Student: The target is a rubrerythrin diiron-binding domain-containing protein from Eubacteriales.

Target sequence: MPKLTQKDILNNILKRAFDQEVQQKAKYAFLAGTVKDKRLIKIFKVFEHTAQSHIAELQQEMYNLDIK

Starting nanobody: EVQLVESGGRLVRTGGSLRLSCAASGRTFGIKAMGWFRQAPGKEREVVAAISWISGGPWHADFVKGRFTISRDNAKNTVYLQMNSLKPEDTAVYYCAAVLDDDGTGDYDVYWGQGTQVTVSS

All structures and binding effects here come from computation, not measurement.

How would the replacement V110L change the binder's engagement with the target?

Tutor: It weakens predicted engagement. The binder's V110, in CDR3, rests against G33 and T34 on a target helix, and the leucine design has no reliable bound model. The longer side chain may fit poorly so close to the helix. The starting sequence remains the working design.

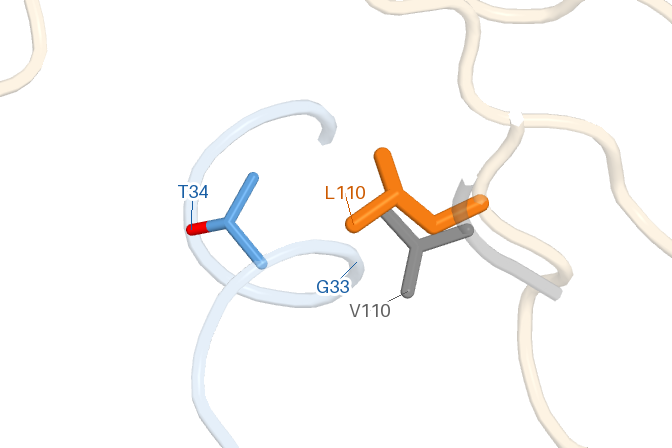
V110L beside target G33 and T34, with the old side chain gray, the new one orange and target residues blue. Only one of the repeated predictions is pictured each time, with dashes for its possible hydrogen bonds; some don't hold up in repeat predictions, and the text doesn't count them.

Student: I need a binder at least as good as the working design. Does G57S clear that bar?

Tutor: No, it is predicted to fall short. G57 in CDR2 just grazes target V22 and A26, and with serine the binder's placement is uncertain. The loop may need glycine's small size or backbone freedom.

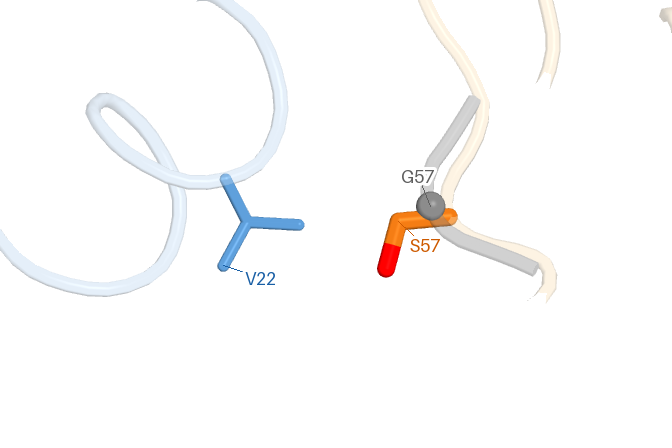
G57S overlaid on the working design's pose, near target V22.

Student: Would S52M make the binder better?

Tutor: Probably, yes, and by a wide margin. Serine at this CDR2 position hardly reaches target A26, whereas methionine lies against K25, A26 and A29. Its long, flexible, nonpolar side chain plausibly covers the small alanines and the hydrocarbon stem of the lysine. The binder's A33 loses its contact with target F30, apparently an affordable cost. S52M joins the working design.

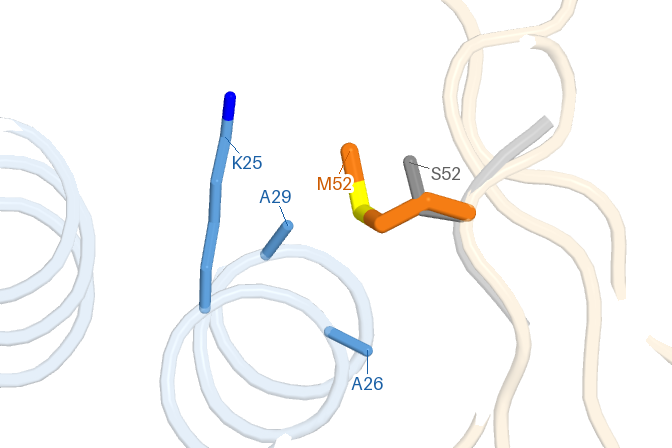
S52M with target K25, A26 and A29.

Student: What would W59Q do to engagement?

Tutor: It is predicted to weaken it sharply. W59 in CDR2 leans on target Q23 and K27, and no dependable complex emerges with glutamine. The broad ring probably covers the carbon portions of those side chains in a way that a smaller, polar amide cannot.

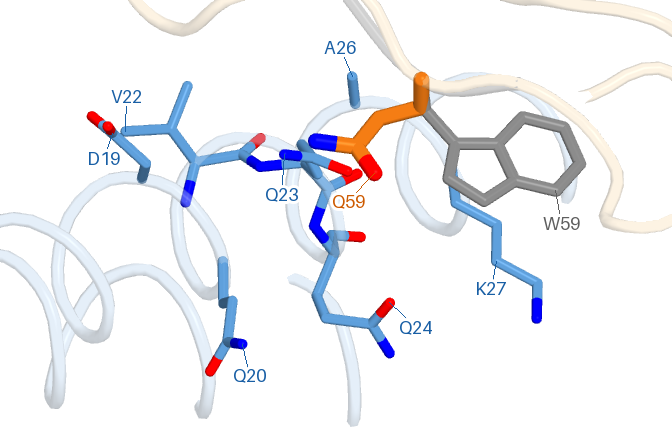
W59Q overlaid on the working design's pose, with target residues including Q23 and K27.

Student: Does G35K at least match the working design?

Tutor: No, the prediction puts it far below. G35 in CDR1 sits at the edge of target F30, and the lysine design cannot be placed with confidence. A long, charged side chain would likely intrude on the nonpolar surroundings of that ring.

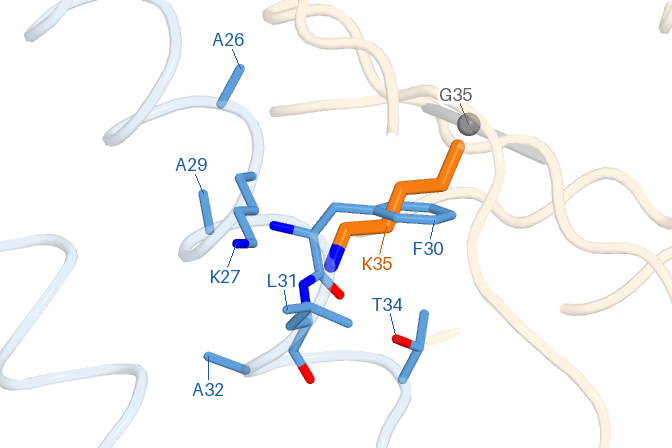
G35K overlaid on the working design's pose, with target F30 and its neighbors.

Student: Would V99L be an improvement?

Tutor: Probably not; it looks much worse. V99 in CDR3 fits against target F30 and G33, while leucine leaves the binding arrangement unresolved. Both are hydrophobic, so the likely problem is shape: target G33 has no side chain, allowing a close approach that suits compact valine.

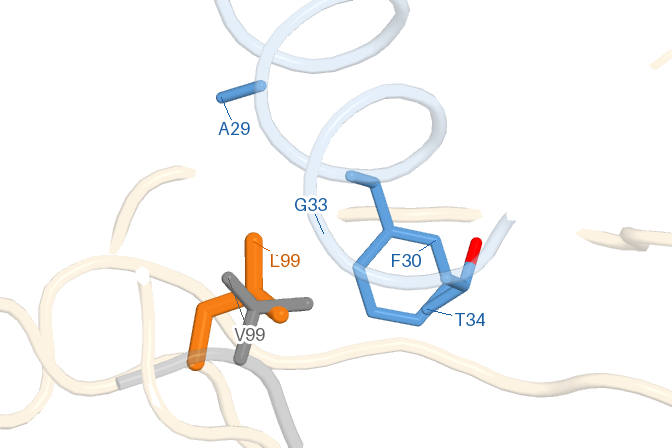
V99L with target A29, F30, G33 and T34.

Student: How would D109H affect engagement?

Tutor: It strengthens predicted engagement. Neither residue at this CDR3 position keeps steady contact with the target. Nearby, the binder's D107 loses a salt bridge to target K38, and its Y108 stops packing against target E48, though their hydrogen bond remains. Removing a negative charge might affect the loop, but the contacts do not explain the gain. The working design now carries S52M and D109H.

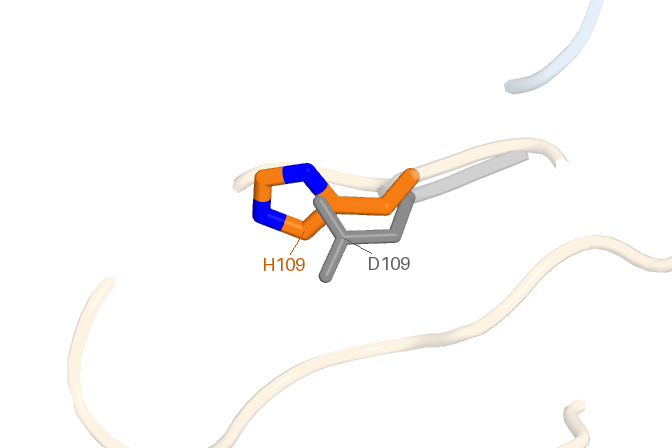
D109H, with no target residue close enough to draw.

Student: Is a design with V99F at least as good as that?

Tutor: No, it is expected to fall far short. Valine's fit against target F30 and G33 gives way to an uncertain complex. As with leucine, a larger hydrophobic group seems to be more than this space can hold.

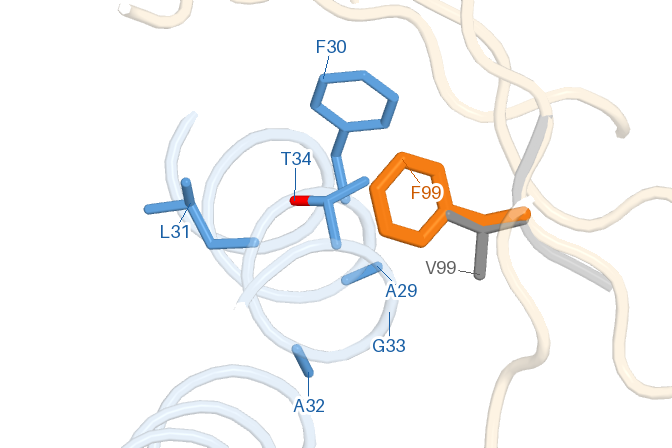
V99F overlaid on the working design's pose, with target A29 through T34.

Student: Would V110L help now that S52M and D109H are present?

Tutor: Probably not; it looks far worse. In this background V110 only brushes target G33 and T34. Leucine does settle against T34, and the binder's A33 regains target F30, but framework residue W112 loses its own contact with target T34. Leucine may be gaining its contact at the expense of a more useful one.

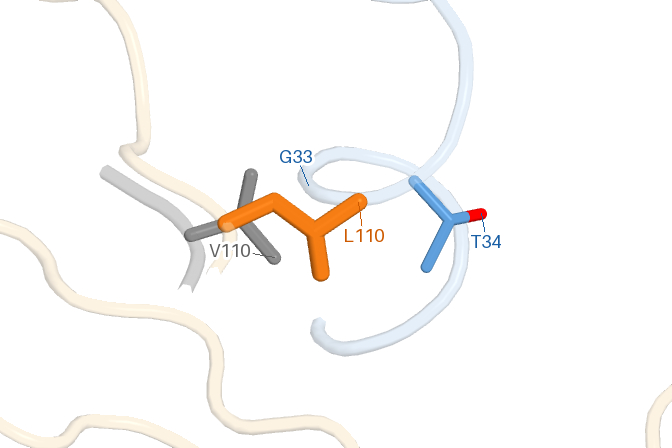
V110L with target G33 and T34.

Student: How would engagement respond to W59S?

Tutor: It drops steeply in the prediction. Serine is too short to be likely to replace tryptophan's contacts with target Q23 and K27, and the design has no trustworthy pose. Together with glutamine, this suggests that the large aromatic surface matters.

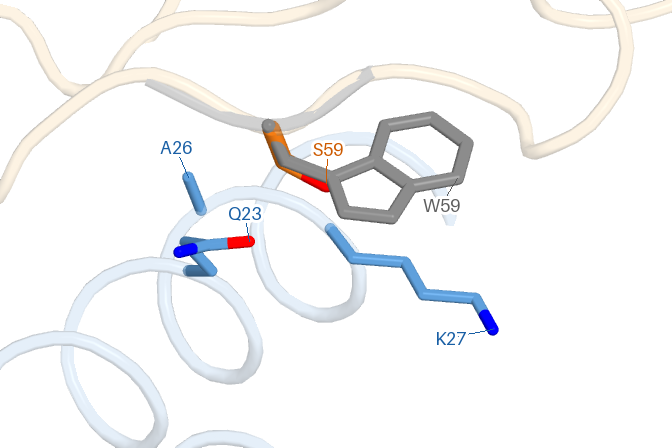
W59S overlaid on the working design's pose, with target Q23, A26 and K27.

Student: Does A97R meet the working design's standard?

Tutor: No, it is predicted to miss by a lot. At the base of CDR3, alanine and arginine both contact target F30. With arginine, however, the binder's V47 loses target L31, its W112 loses target T34, and its Y108 no longer hydrogen-bonds to target E48. Accommodating a bulky, charged group appears to disturb the wider interface.

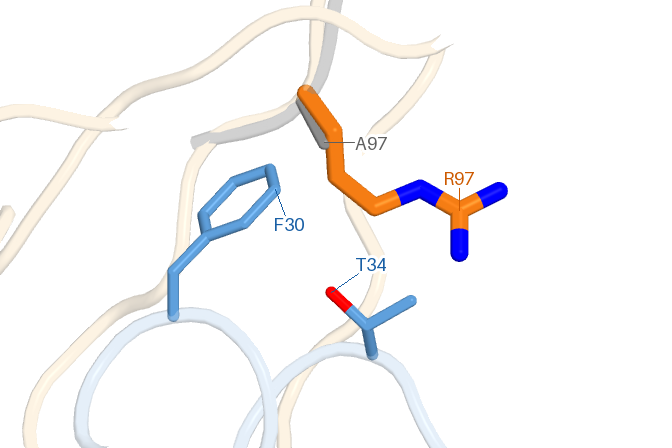
A97R with target F30 and T34.

Student: Would D107N give a better binder?

Tutor: Probably not; it looks about the same. This CDR3 aspartate forms a salt bridge with target K45 in the starting design, but in the working design it only skims that lysine, as does asparagine. Its charge seems to matter little here. The working design keeps D107.

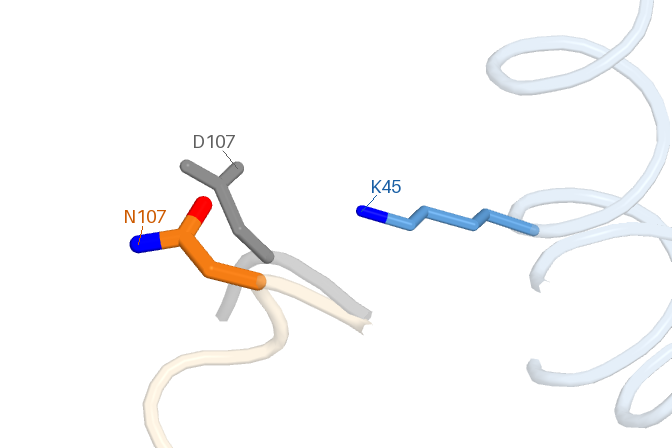
D107N with target K45.

Student: What does M34W do to engagement?

Tutor: It greatly weakens computed engagement. Both residues at this CDR1 position make only glancing contact with target F30, and the binder's A33 actually gains contacts with target A29 and F30, so the contacts do not account for the loss. This position usually points into a nanobody's core, where tryptophan might strain the fold.

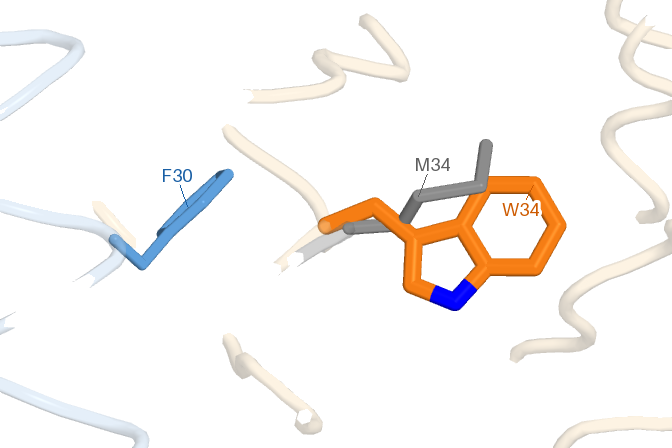
M34W with target F30.

Student: Can A50M hold its own against the working design?

Tutor: No, it ranks far lower in the prediction. A50 in CDR2 sits directly against target F30, and methionine yields no convincing bound arrangement. Methionine's reach appears useful at binder position 52, but here a methyl group probably fills the available room already.

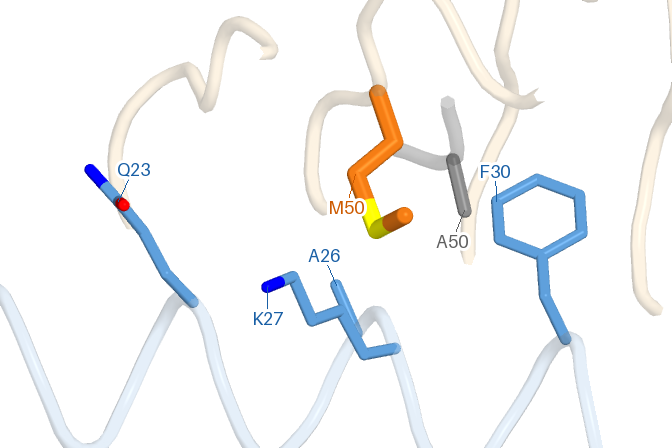
A50M with target Q23, A26, K27 and F30.

Student: Would P58A improve the binder?

Tutor: Probably, yes. Proline in CDR2 lightly touches target Q23 and A26; alanine keeps those faint contacts and also brushes V22. That small difference hardly explains the gain, though releasing proline's backbone constraint may help the loop settle. P58A joins S52M and D109H in the working design.

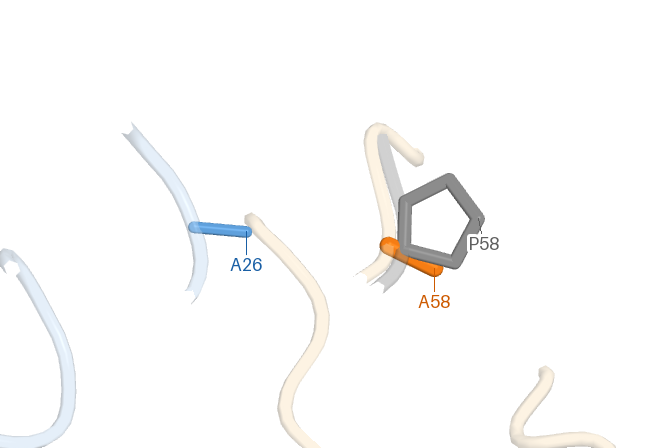
P58A with target A26.

Student: How would G35Y alter engagement?

Tutor: It is predicted to weaken it severely. Where glycine scarcely meets target F30, tyrosine presses against A26 and F30 and hydrogen-bonds to the A26 backbone. But the binder shifts. Its V99 and Y108 gain target A29, and Y108 also packs against target E48, while framework F37 loses target T34 and framework V47 loses target F30 and L31. The added contacts apparently cannot make up for unseating the framework.

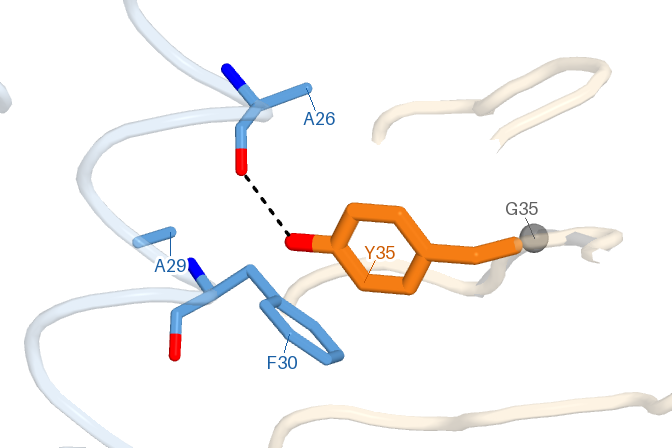
G35Y with target A26, A29 and F30, the earlier binder overlaid on the new pose.

Student: Does G35V clear the bar set by the working design?

Tutor: No, it is expected to land well below it. Glycine lies just within reach of target F30, and with valine the complex is poorly defined. Even a modest, uncharged, branched side chain seems to crowd this spot.

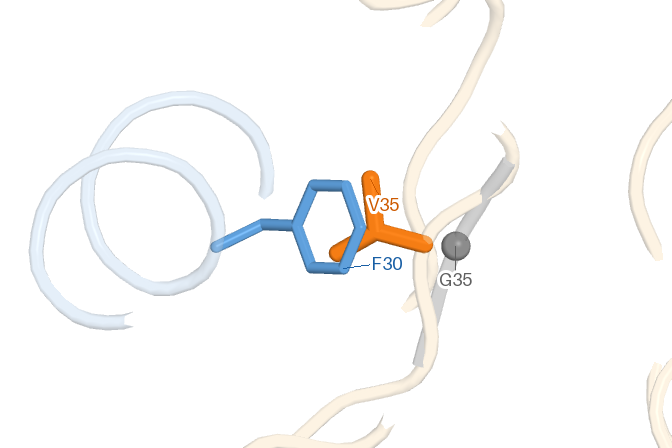
G35V overlaid on the working design's pose, with target F30.

Student: Would G35F make the binder better?

Tutor: Probably not; it looks much worse. Phenylalanine turns glycine's slight touch into packing against target A26 and F30, but the binder shifts, with the same CDR3 gains and framework losses as with tyrosine. Lysine, tyrosine, valine and phenylalanine all fare badly, which points to bulk as the shared problem.

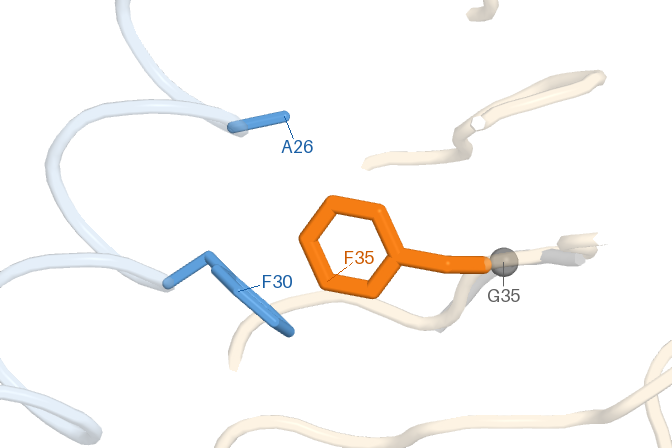
G35F with target A26 and F30, the earlier binder overlaid on the new pose.

Student: Which design ranks highest overall?

Tutor: The one carrying S52M, P58A and D109H. It is predicted to be far better than the start, and its interface is modelled with confidence.

Its sequence: EVQLVESGGRLVRTGGSLRLSCAASGRTFGIKAMGWFRQAPGKEREVVAAIMWISGGAWHADFVKGRFTISRDNAKNTVYLQMNSLKPEDTAVYYCAAVLDDDGTGDYHVYWGQGTQVTVSS

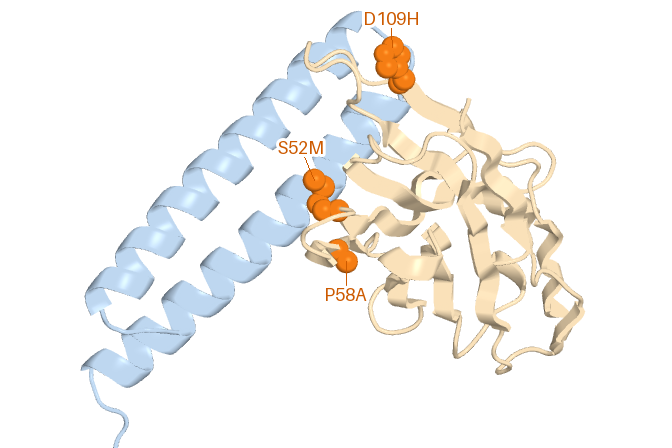
The whole final complex, with the target pale blue, the binder pale orange and side chains that differ from the start as orange spheres.

Student: What does this target want from a binder?

Tutor: The predictions favor a close, nonpolar fit around target F30, supplied by the binder's F37, V47, A50, A97 and V99. They favor alanine at binder positions 50 and 97, compact valine at 99 and 110, and glycine at 35.

Along the same helix, larger side chains suit CDR2: flexible, hydrophobic M52 over target K25, A26 and A29, and aromatic W59 against target Q23 and K27. Alanine at binder position 58 and histidine at 109 are also preferred, for less clear reasons, while a negative charge at 107 appears optional.

The best model also keeps the binder's W112 on target T34 and its Y108 against target A32, G33 and K45. Target E48 forms a salt bridge with binder K32 and a hydrogen bond with binder Y108, and target K45 hydrogen-bonds to the backbone of binder G106, although no replacement tests these binder residues directly.

The predictions argue against trading the binder's W59 for a smaller polar residue, enlarging its M34, or adding bulk around target F30, G33 and T34, where a new contact can cost the framework its fit.